# Fitting a nanobody to a mixed charged and hydrophobic surface

A site that sets charged side chains beside hydrophobic ones poses two problems: a binder must cover the nonpolar surface, and it must compensate any polar groups that it takes out of water. The site considered here, on a bacterial bifunctional hydroxymethylpyrimidine kinase/phosphomethylpyrimidine kinase, combined a charge-rich helix with largely nonpolar strands. The sequence used may represent only one domain of the enzyme.

Target sequence: MSTIVTLSIAGSDPSGGAGIQADLKTFSALGAYGTAAITALTSQNTLGVTGVHPVAPEVVRQQLDTLADDVRIDAVKIGM

Starting nanobody: QVQLVETGGGLVQPGGSLRLSCTASGFSIKNRLLTWYRQAPGKQRELVAVIIGDRNVTNYTDSVRGRFTISRDNTKNMVYLQMNSLKPEDTAVYYCNVQRVTSWGQGTQVTVSS

Folding the sequences together gives this model.
């Protein structure tokens, strides 16, 4: 039985409570092989956000292109 | 010559529908990762929808889920975005993108206004 490959397209939350961090944790807990493409970097903790740095659309595209060129993706989630 | 051309935009009232088309030239879209992005005035271009690979794995950003549908026609080499229940917040220039195509098309303007 092959492992399900999942992709999170979302921002990075260094607190681990949202974004690709939370998604990757959820994927692993469900037995899936998680992958990610980062759309923004945030500086945040459990109380708030002090910075948001969007990733340029061309860079988001490059992450997706490179990943999909080799990795077959079975499910995708788009976050903020 | 590799080219993407978006069409189908226009002015529509809230609650209306539009179907966007993206014509790809110079390469095949088959098995490629296909996306729609949008850029509202004063905002960064954002991903709206994705369709991946030979299984057509799809998903959408939360703001459009249940209202927008991405699809493709490999024989016509076209990507589509069906947009239903349109809201003023959907006003933007819409761009398609295809895996390994590094340029953007001109986009197609969607304006949702009463």
């Amino acid at each position: 039985m092959s492992t399900i490959v999942t992709l999170s397209i979302a921002g990075s939350d260094p607190s681990g409570g949202a974004g690709i961090q939370a998604d990757l944790k959820t994927f692993s807990a469900l037995g899936a092989y998680g992958t990610a493409a980062i759309t923004a970097l945030t500086s945040q903790n459990t109380l708030g956000v002090t910075g948001v740095h969007p990733v340029a659309p061309e860079v988001v595209r490059q992450q997706l292109d490179t990943l999909a060129d080799d990795v077959r993706i079975d499910a995708v989630k788009i976050g903020m | 010559q590799v080219q993407l051309v978006e069409t189908g935009g226009g002015l529509v009232q809230p609650g209306g529908s539009l179907r966007l088309s993206c014509t790809a030239s110079g390469f095949s879209i088959k098995n490629r990762l296909l996306t729609w992005y949008r850029q509202a005035p004063g905002k960064q271009r954002e991903l709206v929808a994705v369709i991946i690979g030979d299984r057509n794995v799809t998903n959408y950003t939360d703001s459009v889920r249940g209202r927008f549908t991405i699809s493709r026609d490999n024989t016509k080499n076209m990507v589509y975005l069906q947009m239903n229940s349109l809201k003023p917040e959907d006003t933007a220039v819409y761009y398609c993108n295809v895996q390994r195509v590094t340029s953007w098309g001109q986009g197609t303007q969607v304006t949702v206004s009463s």

All structures and binding outcomes described here were computed, not measured. Residues are numbered sequentially along each chain, without an antibody numbering scheme.

At the start, the nanobody's third complementarity-determining region (CDR3) lay along the target helix bearing Arg61, Asp65 and Asp69. CDR2 covered the target loop from Arg72 to Asp74 and the strand that continued to Ile78. Each step mutated the best design so far, called the template, and was judged against it.

## Step 1. Positions 33, 52 and 54

Asparagine in place of Leu33, glutamate in place of Ile52 and asparagine in place of Asp54 made the nanobody far less likely to bind, by the model. In the template, Leu33 had rested on target Ala68, Ile52 had covered target Ile73 and Val76, and Asp54 had paired with target Arg72. The variant could not be placed reliably. Putting polar groups against nonpolar surface was a plausible cause, although no mutation could be blamed individually.

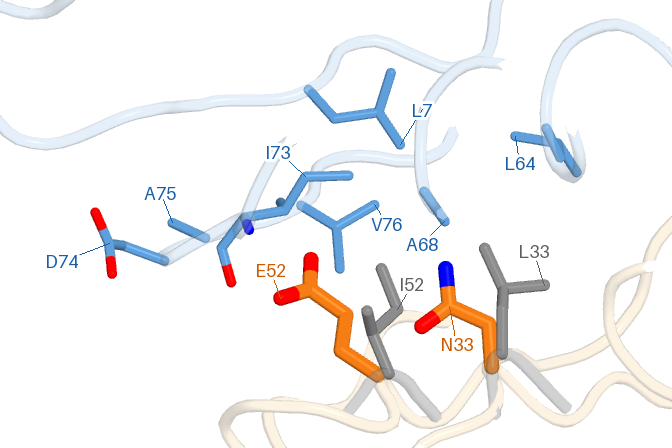
Asn33 and Glu52 are overlaid on the template pose near target Ala68, Ile73 and Val76, with old side chains gray, new ones orange and target residues blue. These views use one predicted model apiece and draw its polar contacts as dashes; a bond that most other predictions lack is treated as absent in the text.

## Step 2. Positions 50, 52 and 100

With tryptophan in place of Val50, serine in place of Ile52 and lysine in place of Arg100, predicted binding became much less likely. Val50 and Ile52 had together covered target Ile73, Val76 and Ile78, while Arg100 had formed a salt bridge with target Asp69. No dependable complex emerged, so a poorer hydrophobic fit remained only a possible explanation.

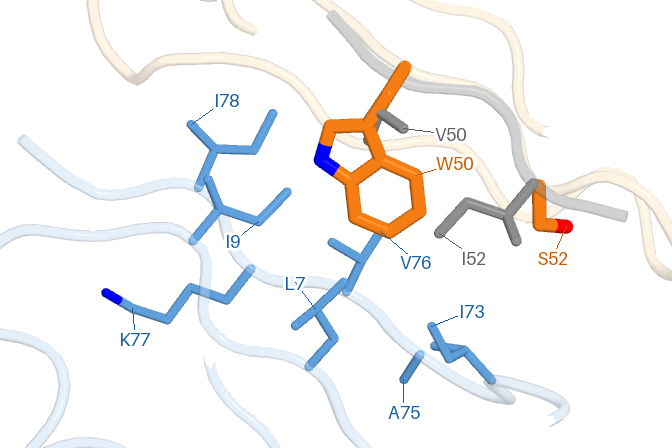
Trp50 and Ser52 are superimposed on the template pose beside target Ile73, Val76 and Ile78.

## Step 3. Positions 50, 99 and 102

The model rated a variant with isoleucine in place of Val50, glutamate in place of Gln99 and asparagine in place of Thr102 less likely to bind. Ile50 kept valine's partners. Glu99 still met target Asp65 but brought a negative charge near Asp69, and both it and binder Leu33 lost contact with target Ala68. Position 102 also lost its backbone hydrogen bond to target Arg61. Repulsion and the missing bond may both have contributed.

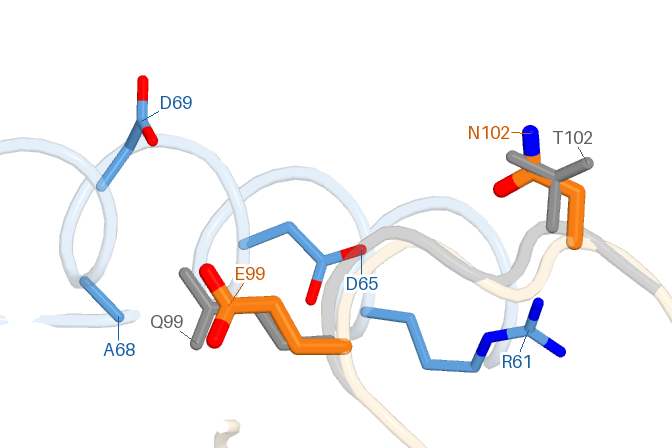
Glu99 and Asn102 are shown with target Arg61, Asp65, Ala68 and Asp69.

## Step 4. Positions 52, 55 and 59

Threonine in place of Ile52, lysine in place of Arg55 and glycine in place of Asn59 made binding more likely, by the model. Lys55 kept the salt bridge to target Asp74 without arginine's close approach to target Arg72, which may have relieved repulsion. Thr52 retained packing only on target Ile73, and Gly59 gave up a hydrogen bond to the backbone of target Val76. Elsewhere, binder Asp54 settled against target Arg72, and binder Gln99 gained a hydrogen bond to target Asp69. All three mutations entered the template, their separate effects unresolved.

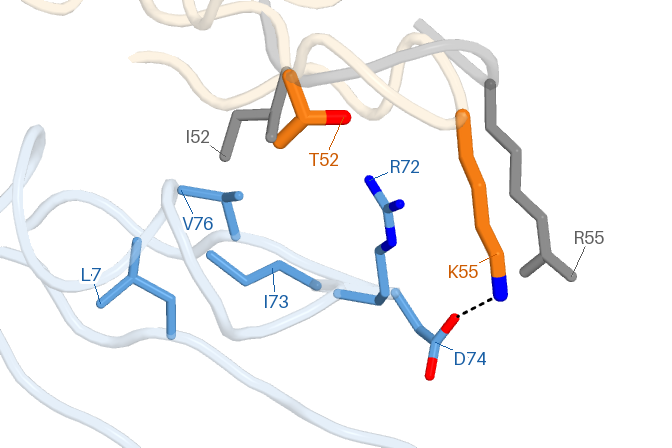
Lys55 and Thr52 appear with target Arg72, Ile73, Asp74 and Val76.

## Step 5. Positions 54, 55 and 58

A design carrying serine in place of Asp54, leucine in place of Lys55 and tyrosine in place of Thr58 was computed to be less likely to bind. Ser54 made no lasting contact, Leu55 lay against target Arg72 and Asp74, and position 58 still only grazed target Val76. Both salt bridges to the target loop had gone, perhaps without enough packing in return.

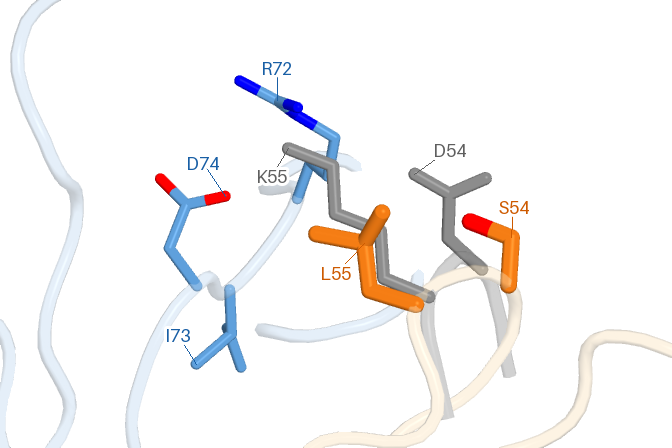
Leu55 and Ser54 are drawn beside target Arg72, Ile73 and Asp74.

## Step 6. Positions 54, 97 and 100

The predicted likelihood of binding rose with leucine in place of Asp54, serine in place of Asn97 and tryptophan in place of Arg100. Trp100 preserved the backbone hydrogen bond to target Asp65, exchanged the salt bridge with Asp69 for a hydrogen bond, and spread across Asp65, Thr66 and Asp69. An indole ring suits such a surface because it offers both a broad face and a hydrogen-bond donor.

Leu54 surrendered the salt bridge to target Arg72, and position 97 remained marginal. Target Arg61 gained a backbone hydrogen bond with binder Val101 and packing from binder Trp104, while binder Leu47 left target Ile9. The three mutations shared the credit and were carried forward.

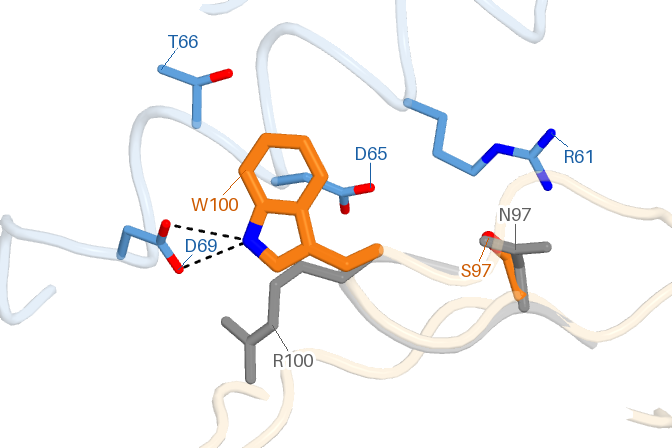
Trp100 and Ser97 are shown with target Arg61, Asp65, Thr66 and Asp69.

## Step 7. Position 57

Leucine in place of Val57 left the nanobody far less likely to bind, according to the model. Valine had contacted target Asp74 and Ala75, whereas leucine kept only Asp74. Since both are hydrophobic, the large penalty suggested a need for valine's compact, beta-branched shape.

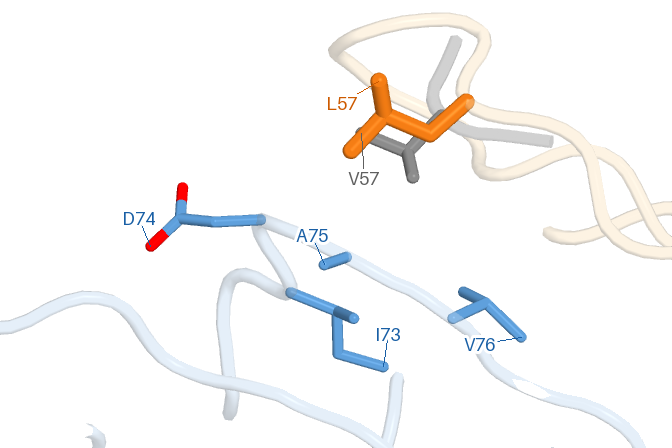
Leucine in place of Val57 is shown near target Asp74, Ala75 and Val76.

## Step 8. Leucine at position 59

With leucine in place of Gly59, modelled binding was far less likely. Glycine had only brushed target Val76 and Ile78, and the variant had no trustworthy docking arrangement. Sparse contact beside hydrophobic residues evidently did not imply a cavity to fill.

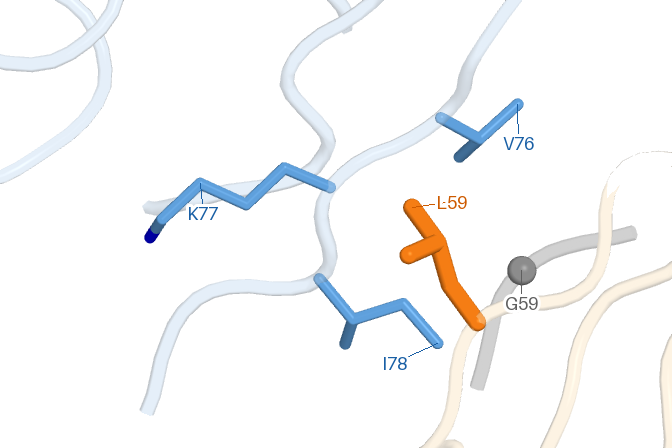
Leucine in place of Gly59 appears with target Val76, Lys77 and Ile78.

## Step 9. Tryptophan at position 59

Tryptophan in place of Gly59 also sharply reduced the computed likelihood of binding. Again, no reliable pose was found. The two results suggested either that space beside the target strand was limited or that the nanobody benefited from glycine's backbone freedom.

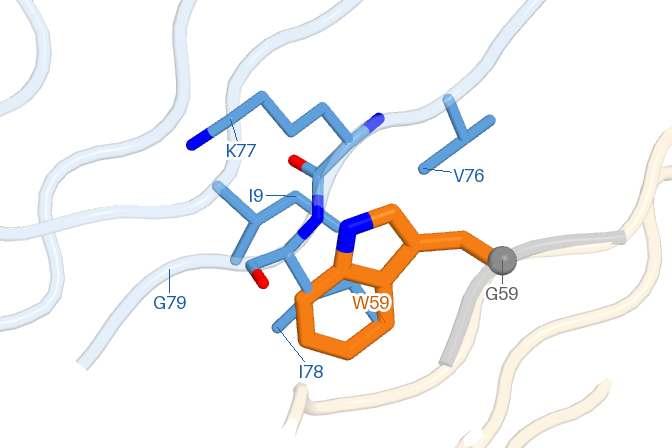
Trp59 is overlaid on the template pose near target Val76, Lys77 and Ile78.

## Step 10. Position 52

Isoleucine in place of Thr52, a return to the starting residue, left the design about as likely to bind, by the model. Isoleucine pressed on target Ile73 and Val76, which threonine by now scarcely reached. Binder Leu33 and Val50 gained contacts with target Leu64 and Ile78, respectively, but binder Lys55 lost its salt bridge to target Asp74. These changes may have cancelled, and the template kept threonine.

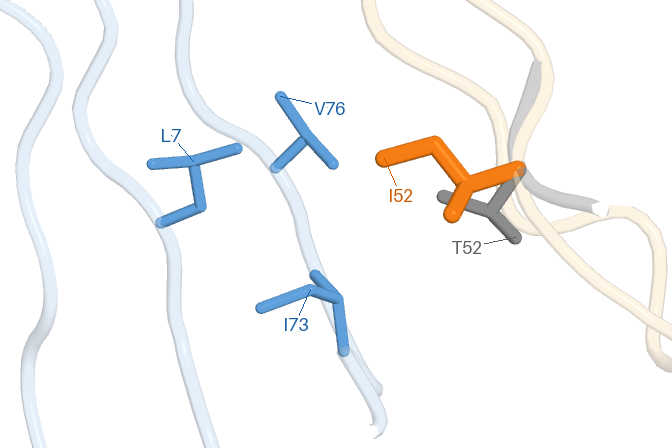
Isoleucine in place of Thr52 is drawn with target Leu7, Ile73 and Val76.

## Step 11. Position 33

Histidine in place of Leu33 was predicted to make binding less likely. Histidine kept leucine's contact with target Ala68, added Leu64 and Asp65, and hydrogen-bonded to the latter. Binder Leu47 also regained target Ile9. These gains did not explain the decline, though the cost of burying a polar ring might have.

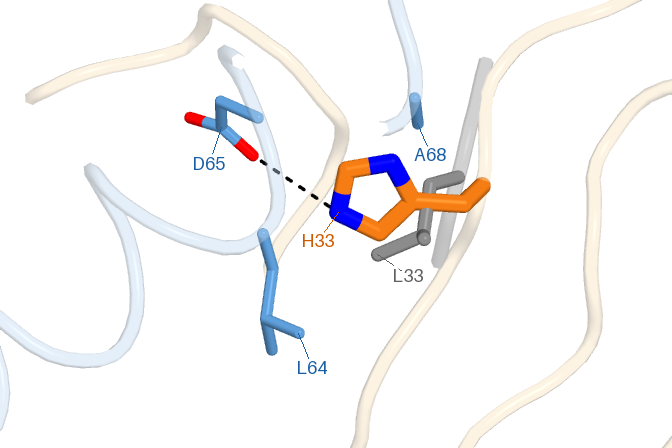
Histidine in place of Leu33 is shown beside target Leu64, Asp65 and Ala68.

## Step 12. Positions 54, 59 and 97

Asparagine in place of Leu54, aspartate in place of Gly59 and arginine in place of Ser97 gave a variant far less likely to bind, by the model. All three positions had been peripheral. Now Asn54 and Asp59 hydrogen-bonded to the target backbone at Ile73 and Ile78, respectively, and Arg97 paired with target Glu58 while approaching the like charge of Arg61. However, binder Val101 and Thr102 lost their backbone bonds to that arginine, and binder Thr61 left target Ile78. The new contacts may have displaced more valuable ones.

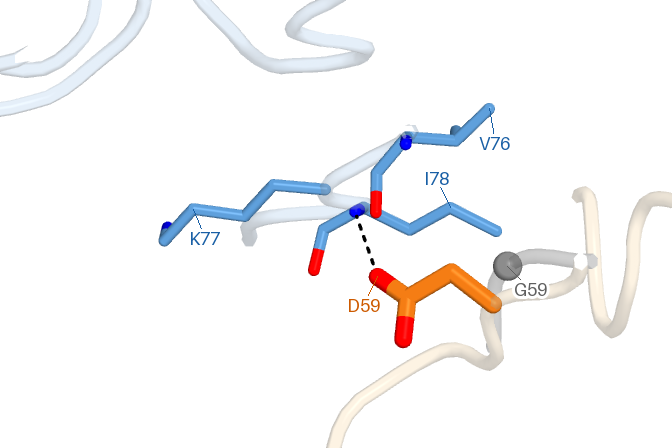
Aspartate in place of Gly59 is shown with target Val76, Lys77 and Ile78.

## Step 13. Position 99

With arginine in place of Gln99, the model found binding much less likely. Glutamine had lain against target Asp65, hydrogen-bonding to its backbone and to target Asp69. The variant's placement was uncertain. Although a positive charge complements these acids, glutamine's size and bonding geometry apparently mattered more.

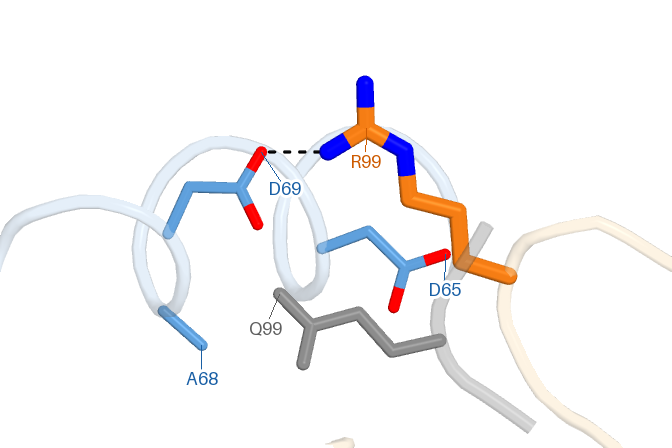
Arginine in place of Gln99 appears near target Asp65, Ala68 and Asp69.

## Step 14. Position 100

Asparagine in place of Trp100 left the predicted likelihood of binding essentially unchanged. It kept the hydrogen bonds to target Asp65 and Asp69 but packed only against Asp65. Binder Gln99 lost its bond to the target backbone, while binder Leu47, Leu54 and Gln99 gained packing. The large ring thus seemed dispensable, although Trp100 stayed in the template.

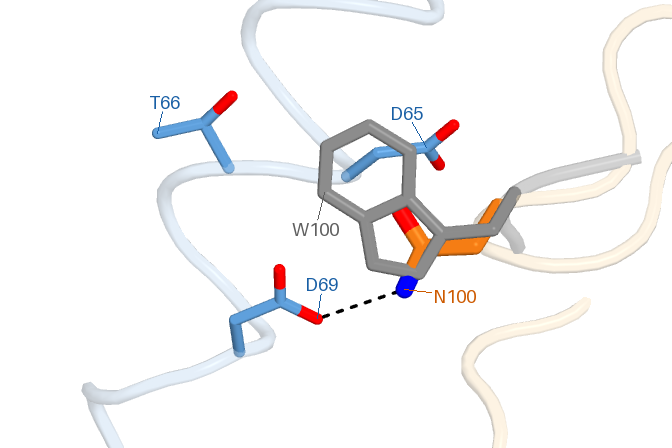
Asparagine in place of Trp100 is drawn with target Asp65, Thr66 and Asp69.

## Step 15. Positions 57, 101 and 102

Glycine in place of Val57, glutamine in place of Val101 and tryptophan in place of Thr102 made computed binding far less likely. Val57 had covered target Asp74 and Ala75, and the other two had held target Arg61 through backbone hydrogen bonds. Either region could have been disrupted, but no credible pose was available to distinguish them.

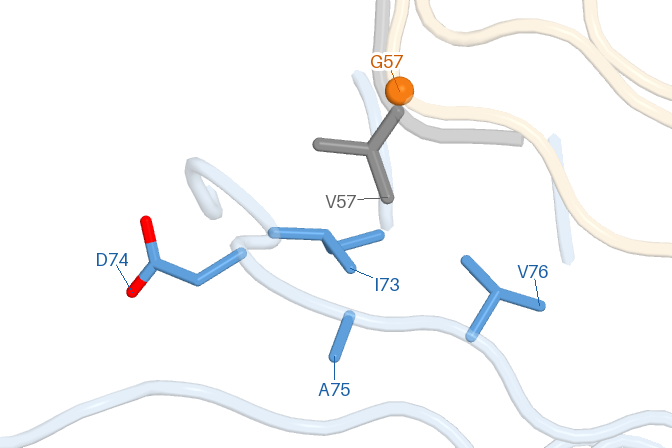
Glycine in place of Val57 is laid onto the template pose near target Asp74 and Ala75.

## Step 16. Position 54

Tyrosine in place of Leu54 made the nanobody more likely to bind, by the model. Leucine had hardly reached target Arg72, whereas tyrosine lay against it, plausibly because aromatic rings associate well with arginine's flat, charged end. Binder Leu33 and Leu47 also gained contacts with target Leu64 and Ile9, respectively. Tyr54 joined the template.

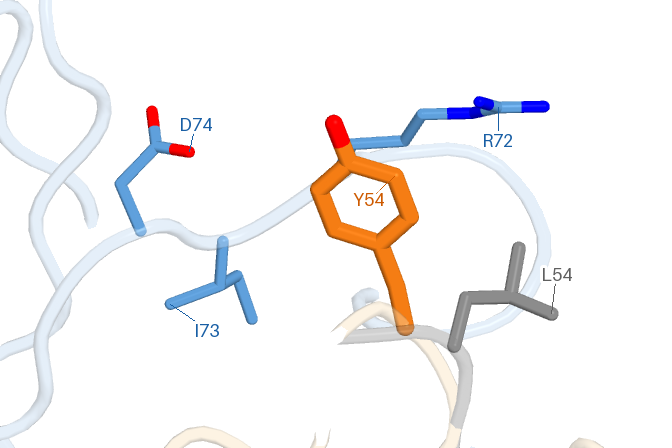
Tyrosine in place of Leu54 is shown with target Arg72, Ile73 and Asp74.

## Step 17. Positions 52, 54 and 59

With asparagine in place of Thr52, phenylalanine in place of Tyr54 and serine in place of Gly59, the modelled likelihood of binding fell steeply. Phe54 still met target Arg72. Asn52 and Ser59, at positions previously making little contact, hydrogen-bonded to the target backbone at Ile73 and Val76, respectively. As in step 12, a side chain at position 59 coincided with binder Thr61 leaving target Ile78, a suggestive pattern that did not isolate the cause.

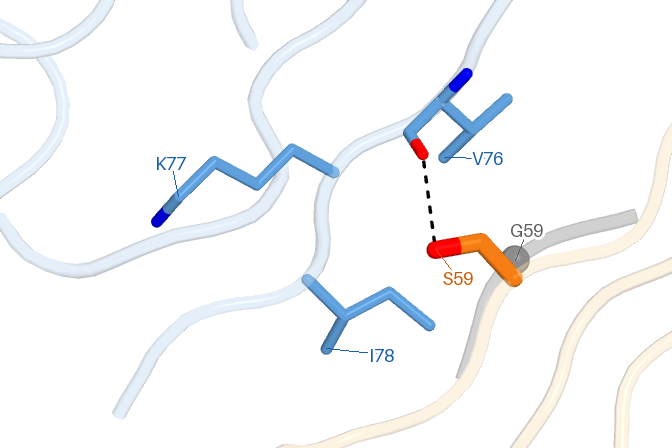
Serine in place of Gly59 appears beside target Val76, Lys77 and Ile78.

## Step 18. Position 103

Glutamate in place of Ser103 made binding neither appreciably more nor less likely in the model. Both residues only skirted target Arg61. Binder Gln44 gained a hydrogen bond to the backbone of target Val55 without evident benefit, and the mutation was not retained.

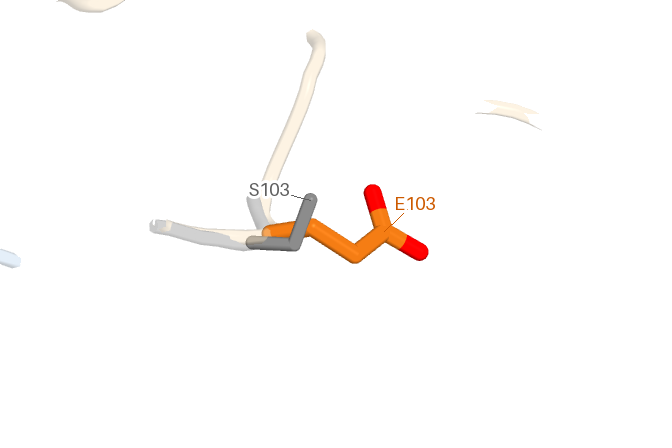
Glutamate in place of Ser103 is shown with no target residue near enough to be drawn.

## What the target wants from a binder

The best design came from step 16 and was predicted to be far more likely to bind than the starting nanobody, with a confidently modelled interface. It carried Thr52, Tyr54, Lys55, Gly59, Ser97 and Trp100.

Final nanobody: QVQLVETGGGLVQPGGSLRLSCTASGFSIKNRLLTWYRQAPGKQRELVAVITGYKNVTGYTDSVRGRFTISRDNTKNMVYLQMNSLKPEDTAVYYCSVQWVTSWGQGTQVTVSS

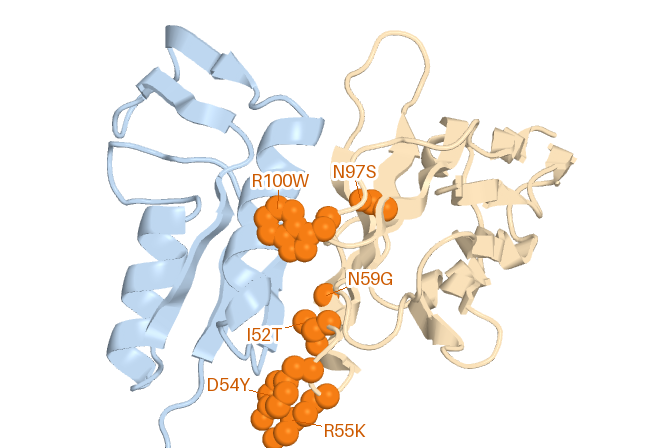
The final complex is shown with the target pale blue, the binder pale orange and the side chains that differ from the start as orange spheres.

Along the target helix, the predictions favored neutral hydrogen-bonding groups. Binder Gln99 and either tryptophan or asparagine at position 100 engaged target Asp65 and Asp69. Backbone bonds at binder positions 101 and 102 held target Arg61, and binder Trp104 bonded to target Glu58.

Elsewhere, they favored close packing: binder Leu33 on target Leu64 and Ala68, binder Val57 on target Asp74 and Ala75, and the aromatic binder Tyr54 on target Arg72. The nanobody's Leu47, Val50 and Thr61 covered the hydrophobic strands, while its Gln44 and Arg45 rested on target Pro54 and Pro57.

The predictions argued against replacing binder Gly59, enlarging Val57, making position 33 polar or putting either charge at position 99. Extra hydrogen bonds alone were a poor guide, since several variants that gained them were modelled as less likely to bind.